The starting design was an 85-residue helical minibinder that lay with its second and third helices against the strands and loops of a head-tail adaptor protein from Macrococcus.

Target sequence: MFEEFYIHDILIERKTTVRDTSTYPPKTVTNTELIPLTVSMDTPSSREQTLYHERNIELTNVMFYPKGSAQIKKTDIILFDDQRYEVVGKPEHQGQRSGVMRLPLREL

Starting binder sequence: QDEIAEELEEMDRRLERLLERAKSGEQGEGFEEIIILIISYVQDLMKSTRRSRARIEKLIRILERIIRRLERRIDEEEREARRHQ

A model of the two together, with the target as the first chain:
């Protein structure tokens, strides 16, 4: 039952800034990292969509993933199928001992 | 092991063919970019000496499922394009 919950494969697109010291002065370079993860992509409730809308935030998806499987950053992009999603809220641990994180997303 | 390397090499060839199909079709913006990013990641995996065999095998399984889903997506778009000609 629970193993069927995580059935959607996504990629976390993470851009990092590093200093390239091969020149003087050093310059800043952006690197892109992909992190594969199997999650549950779902639609938010009408109530939650309304709450986000009141803050002028479009909420299109909610992503559920195992606690500890990734440290998702606010600037990460979620790639699912041919779509990109940005993080629009803090990851929240569901329930008290579920081990499931919930991440609100907006389709770009 | 050589089996992992062969799987990654086949995955790279599959992605290169998928990219060529995407370039010849009328796909949504960024579809090619996503494929290019995955190609780069797979090529990095082929060069990696830092990840364990078990971790690489898990990544391969996830990537294979993602690639199959992208292939299905482009198959559907190509079918739709033929029906509108």
């Amino acid at each position: 039952m629970f193993e069927e919950f995580y059935i959607h494969d996504i990629l976390i697109e993470r851009k990092t800034t590093v200093r390239d010291t091969s020149t003087y002065p050093p310059k800043t370079v952006t690197n892109t990292e992909l992190i594969p993860l199997t999650v549950s992509m779902d639609t938010p409730s009408s109530r939650e969509q309304t709450l986000y809308h009141e803050r002028n935030i479009e909420l299109t998806n909610v992503m559920f993933y195992p606690k500890g499987s990734a440290q998702i950053k606010k600037t990460d992009i979620i790639l699912f199928d041919d779509q990109r999603y940005e993080v629009v809220g803090k990851p929240e641990h569901q329930g008290q001992r579920s081990g499931v994180m919930r991440l609100p997303l907006r389709e770009l | 092991q050589d089996e992992i390397a062969e799987e990654l090499e086949e995955m790279d060839r599959r992605l290169e063919r998928l990219l060529e199909r995407a370039k010849s079709g009328e796909q949504g913006e960024g579809f090619e970019e996503i494929i290019i990013l995955i190609i780069s990641y797979v090529q990095d995996l082929m060069k990696s000496t830092r990840r364990s065999r078990a971790r690489i095998e898990k990544l391969i399984r996830i990537l294979e499922r993602i690639i199959r889903r992208l292939e299905r997506r482009i198959d559907e778009e190509e079918r739709e394009a033929r029906r509108h000609q």

Every structure and binding effect described here was computed, and none was measured in an experiment. Nonpolar binder side chains rested on the target's Leu11, Leu34 and Pro36, while binder arginines paired with its Asp9, Asp81 and Asp82. Each mutant was built on, and compared with, the best design so far, called the working design.

The first mutant had glutamine in place of the binder's Glu33, which formed a salt bridge with target Arg84. The mutation was predicted to weaken binding. No reliable pose emerged, but removing the charge presumably cost the ion pair.

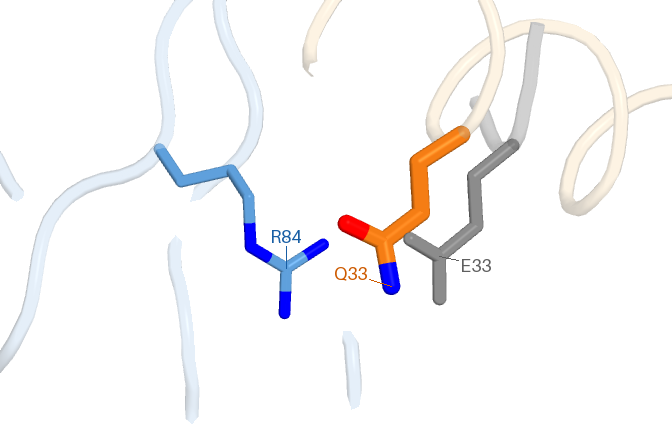
Glutamine in place of Glu33 near target Arg84, with the old side chain gray, the new one orange and the target's residues blue. Only one of the repeated predictions is pictured each time, with dashes for its possible hydrogen bonds; the text goes by what most predictions agree on, which may be fewer bonds.

Isoleucine was tried in place of binder Leu70, which grazed target Asp81. Predicted binding was reduced, and the binder's position became uncertain. So faint a contact hardly explained this, though β-branched isoleucine may have suited the helix less well.

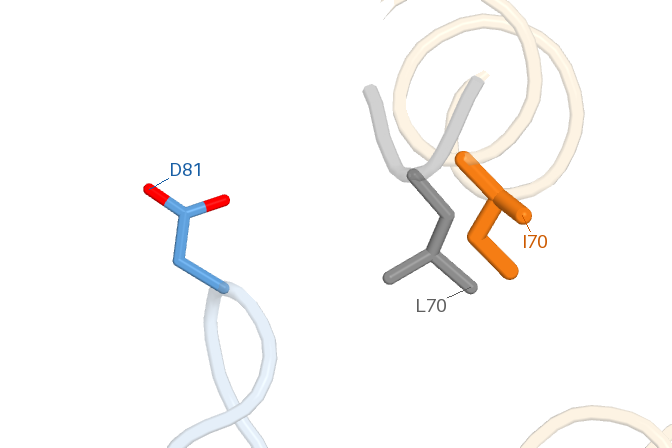
Isoleucine in place of Leu70, with target Asp81.

Tyrosine went in place of binder Arg69, which lay against target Asp81 and made a salt bridge to it. Computed binding went down sharply, with no dependable pose. A neutral ring probably could not replace a positive charge beside this acidic loop.

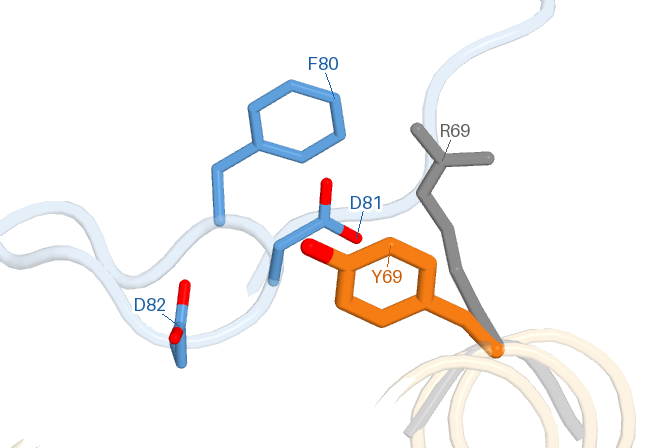
Tyrosine in place of Arg69, overlaid on the earlier pose, with target Phe80, Asp81 and Asp82.

Another mutant combined leucine in place of binder Ile34, which rested on target Asp82, with lysine in place of Leu63, which brushed target Leu11 and Pro36. The pair was computed to be highly unfavorable and gave no settled pose. A charge beside those nonpolar residues was a plausible cause, though the mutations were not separated.

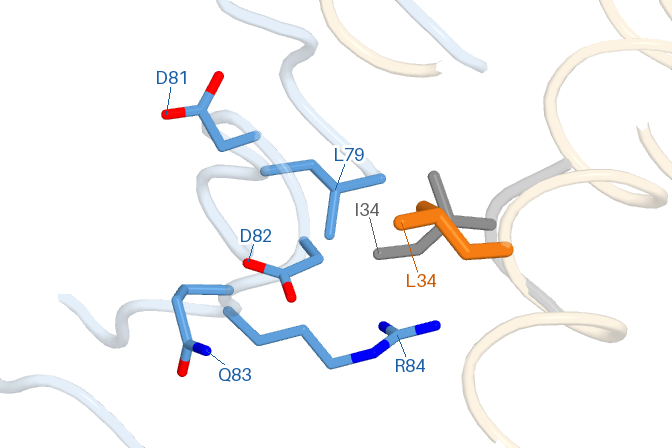
Leucine in place of Ile34, overlaid on the earlier pose, with target Leu79, Asp81, Asp82, Gln83 and Arg84.

The binder's Leu63, at the fringe of target Leu11 and Pro36, was then changed alone, to arginine. This was predicted to be strongly deleterious, and the binder could not be placed reliably. Together with the lysine result, it suggested that this nonpolar spot tolerated positive charge poorly.

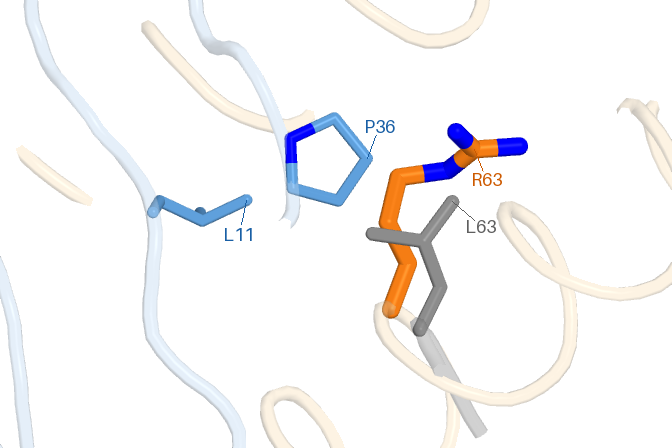
Arginine in place of Leu63, with target Leu11 and Pro36.

Tyrosine in place of binder Phe31, which lay on target Asp82, came with arginine in place of Tyr41, which covered target Leu34 and Pro36. Predicted binding was greatly reduced, leaving the pose unresolved. Losing the ring over a hydrophobic patch may have mattered, but so may the added hydroxyl at position 31.

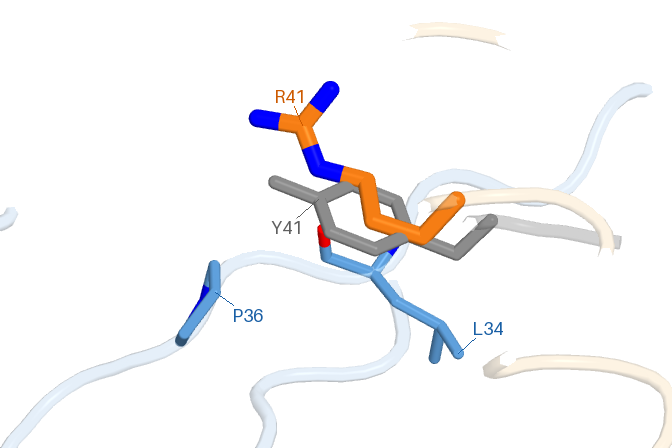
Arginine in place of Tyr41, with target Leu34 and Pro36.

Glutamate was put in place of binder Leu37, which touched target Thr32, and proline in place of Arg65, which lay against target Asp9, formed a salt bridge with it and hydrogen-bonded to target Thr38. These mutations were predicted to weaken binding severely, and no trustworthy pose was found. Proline would remove those polar bonds and disturb the helix, while glutamate would add acid near target Glu13; either might have sufficed.

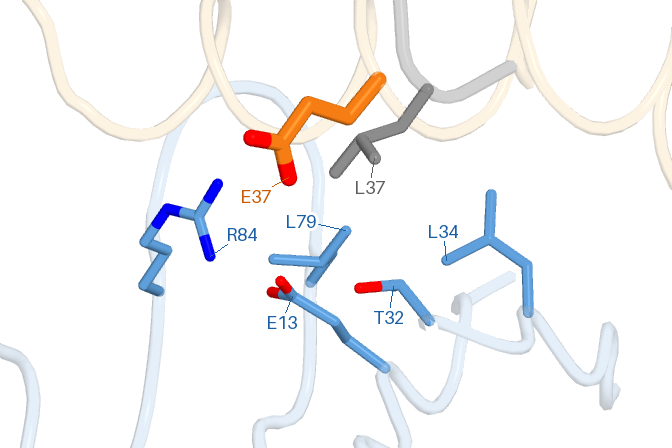
Glutamate in place of Leu37, overlaid on the earlier pose, with target Glu13, Thr32, Leu34, Leu79 and Arg84.

Arginine was introduced in place of binder Gly30, which had no lasting contact with the target. Predicted binding was improved, and this mutant became the working design. Arg30 only skimmed target Asp82, so the gain may have come from positive charge near the acidic loop, or from a steadier helix without glycine.

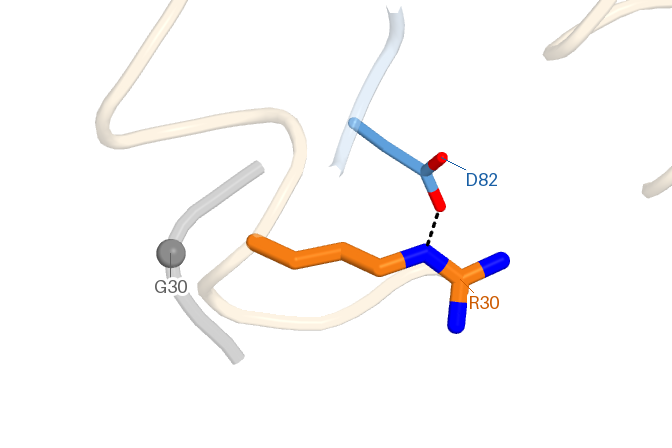
Arginine in place of Gly30, with target Asp82.

Two binder charges were reversed together: lysine in place of Glu33, the partner of target Arg84, and glutamate in place of Arg73, which then formed salt bridges with target Asp81 and Asp82. Computed binding fell steeply, and no pose could be trusted. Both mutations would set like charges face to face, so repulsion was the likely cause.

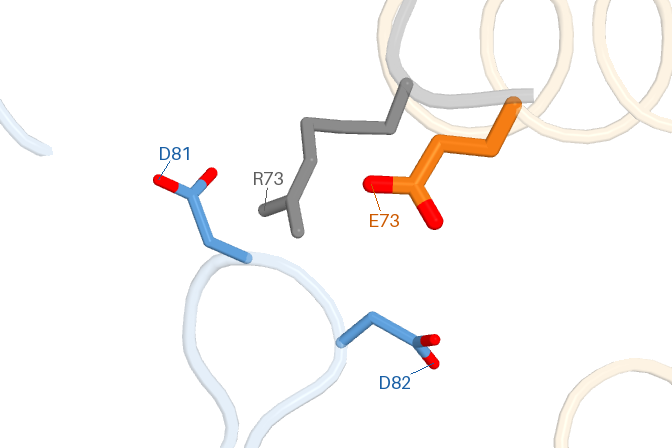
Glutamate in place of Arg73, with target Asp81 and Asp82.

In the binder's first helix, isoleucine went in place of Leu15, which lay away from the target. The mutation was predicted to be neutral and was not kept. Ile15 also stayed out of the interface, and although binder Arg73 stopped packing against target Asp81, that apparently mattered little.

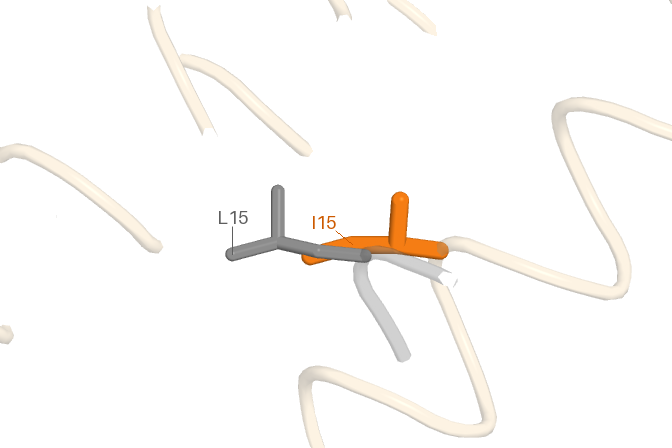
Isoleucine in place of Leu15, with the old binder overlaid on the new pose and no target residue near enough to draw.

Phenylalanine in place of binder Leu59, which sat on target Pro36, was paired with leucine in place of binder Arg82, which made no regular target contact. The combination was computed to be favorable, and both entered the working design. Phe59 stayed on Pro36 and Leu82 remained clear of the target. Binder Ile62 gained contact with target Leu37 and binder Leu63 with Pro36, while binder Leu70 and Arg73 no longer packed on target Asp81. An aromatic face stacks well on proline, which could explain the gain, but Phe59 was not tested alone.

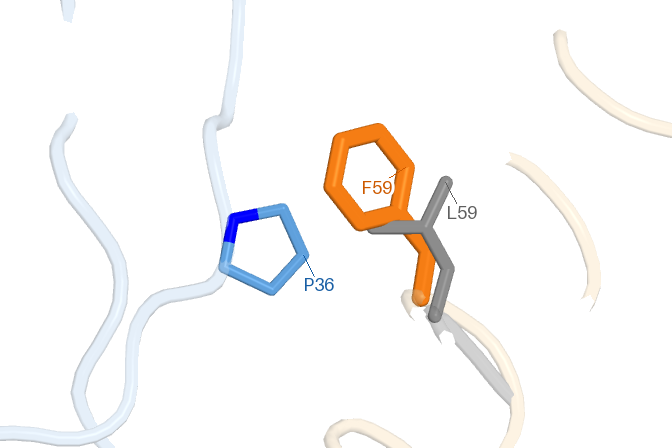
Phenylalanine in place of Leu59, with target Pro36.

Threonine went in place of Ser48, a binder loop residue without stable target contacts, and valine in place of Ile62, which touched target Asp9, Pro36 and Leu37. Computed binding went down. Thr48 made no contact either, and Val62 kept Asp9 and Pro36 but lost Leu37. That loss may have contributed, as may an effect of threonine on the loop.

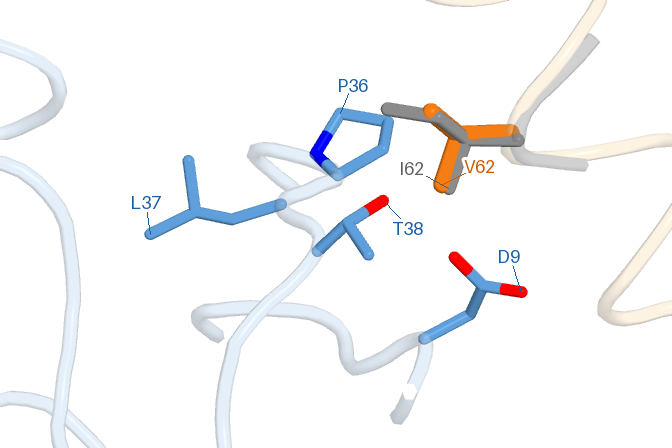
Valine in place of Ile62, with target Asp9, Pro36, Leu37 and Thr38.

Leucine in place of binder Ile34, still on target Asp82, was next combined with alanine in place of Ile62, still on target Asp9, Pro36 and Leu37. This mutant was predicted to strengthen binding, and both mutations were carried forward. Binder Leu34 now lay on target Leu79, a better chemical match than aspartate, and Ala62 touched only Pro36. Binder Leu37 gained target Glu13 and Leu34, and binder Tyr41 gained target Glu33. Binder Tyr41 and Leu63 both came off Pro36, and Arg30 came off Asp82.

The helices seemed to have reseated, perhaps because alanine left room that valine had not, though neither mutation could be credited alone. The result also pointed to lysine as the likelier problem in the earlier mutant with leucine at position 34.

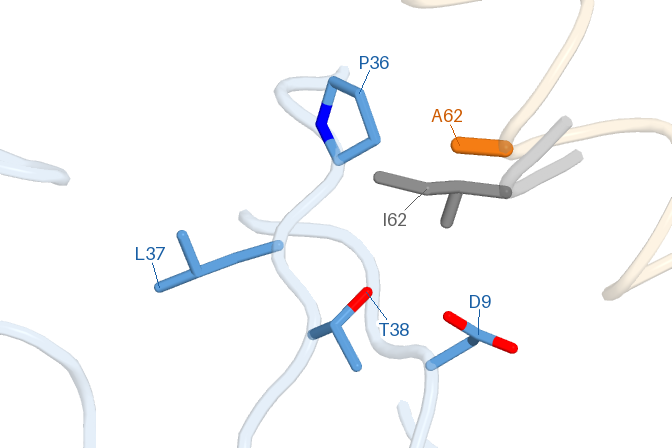
Alanine in place of Ile62, with target Asp9, Pro36, Leu37 and Thr38.

Leucine was then put in place of binder Ala62, on target Pro36, with histidine in place of Arg73, which formed a salt bridge with target Asp82. Predicted binding dropped markedly, without a credible pose. Leucine may have crowded the reseated interface, and the shorter, mostly neutral histidine probably could not keep the ion pair.

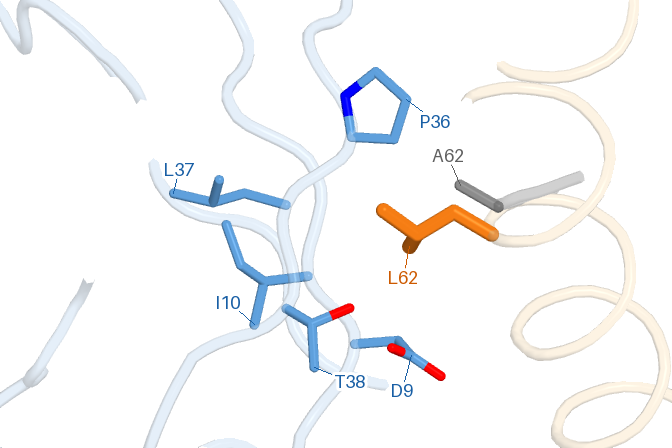
Leucine in place of Ala62, with target Asp9, Ile10, Pro36, Leu37 and Thr38.

Serine in place of binder Ile36 came with lysine in place of Asp44; neither original residue engaged the target consistently. Predicted binding was essentially unchanged, so the working design stood. Ser36 stayed out of contact, and Lys44 made a hydrogen bond to the backbone of target Thr32, evidently of little net value.

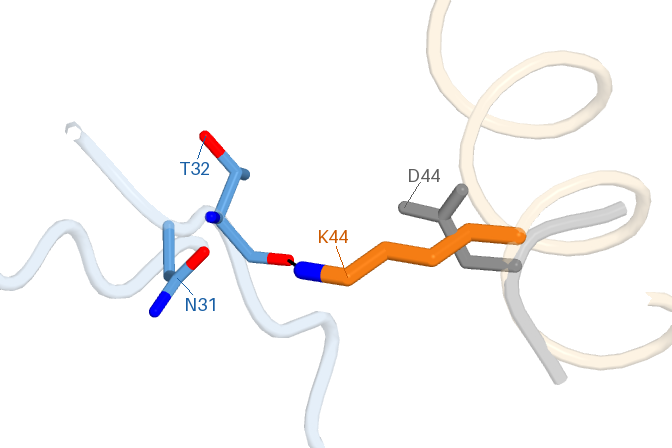
Lysine in place of Asp44, with target Asn31 and Thr32.

Lysine was also tried alone in place of the binder's noncontacting Asp44. It was predicted to be about neutral and was not adopted. Lys44 hydrogen-bonded to target Asn31 and the Thr32 backbone, but such bonds at an exposed edge may simply have replaced bonds to water.

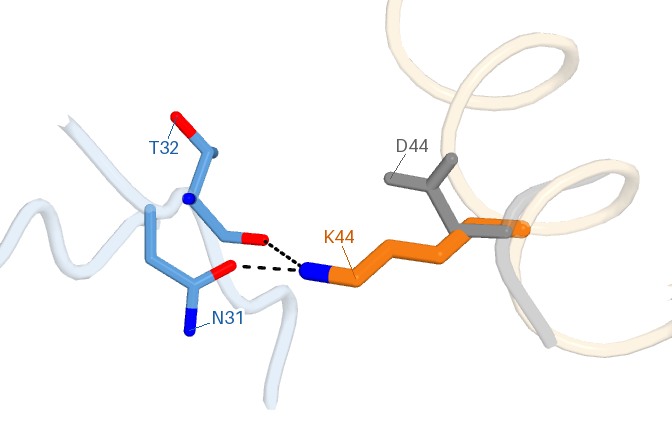
Lysine alone in place of Asp44, with target Asn31 and Thr32.

Arginine in place of binder Glu7, away from the interface, was combined with leucine in place of Ile66, which lay against target Asp9 and Leu11. The pair was computed to be very unfavorable. Arg7 made no target contact, and Leu66 kept Leu11 but lost Asp9. Isoleucine's shape probably fitted better, although an indirect effect of Arg7 could not be excluded.

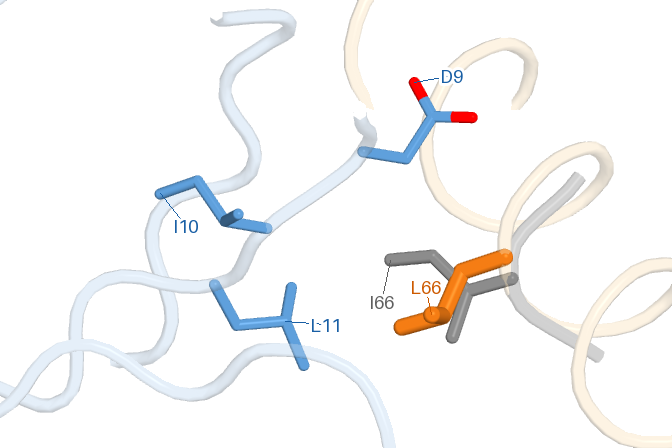
Leucine in place of Ile66, with target Asp9, Ile10 and Leu11.

The best design overall carried Arg30, Leu34, Phe59, Ala62 and Leu82. Its predicted binding was far better than that of the starting design, and its interface was modelled with confidence.

Final binder sequence: QDEIAEELEEMDRRLERLLERAKSGEQGERFEELIILIISYVQDLMKSTRRSRARIEKFIRALERIIRRLERRIDEEEREALRHQ

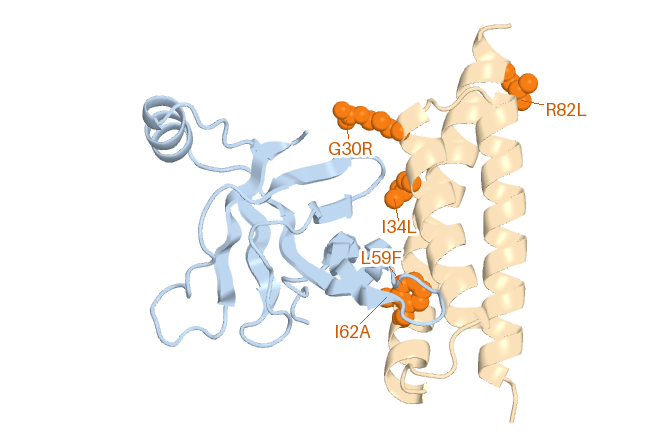
The whole final complex, with the target pale blue, the binder pale orange and the side chains that differ from the start as orange spheres.

The predictions favored a hydrophobic center on the target's strands. The binder's Ile38 and Ile66 covered target Leu11, its Leu34 met target Leu79, and its Leu37 and Tyr41 lay on target Leu34. Over target Pro36, the favored arrangement was aromatic Phe59 beside small Ala62, though each arrived with another mutation.

Around that center, the predictions favored arginines facing the target's acids: binder Arg65 to Asp9, Arg69 to Asp81, Arg73 to Asp82 and Arg55 to Glu33. Binder Phe31 also rested on Asp82, and Arg30 ended up hydrogen-bonded to target Gln83 and the Leu108 backbone. Keeping the binder's own Glu33 was favored when tested, although its salt bridge was not among the final contacts.

The predictions argued against replacing Arg65, Arg69 or Arg73, putting positive charge at binder position 63, or exchanging leucine and isoleucine at positions 66 and 70. Charges at positions 37 and 41 were also suspect, though tested only in pairs, and extra hydrogen bonds from position 44 brought no computed gain.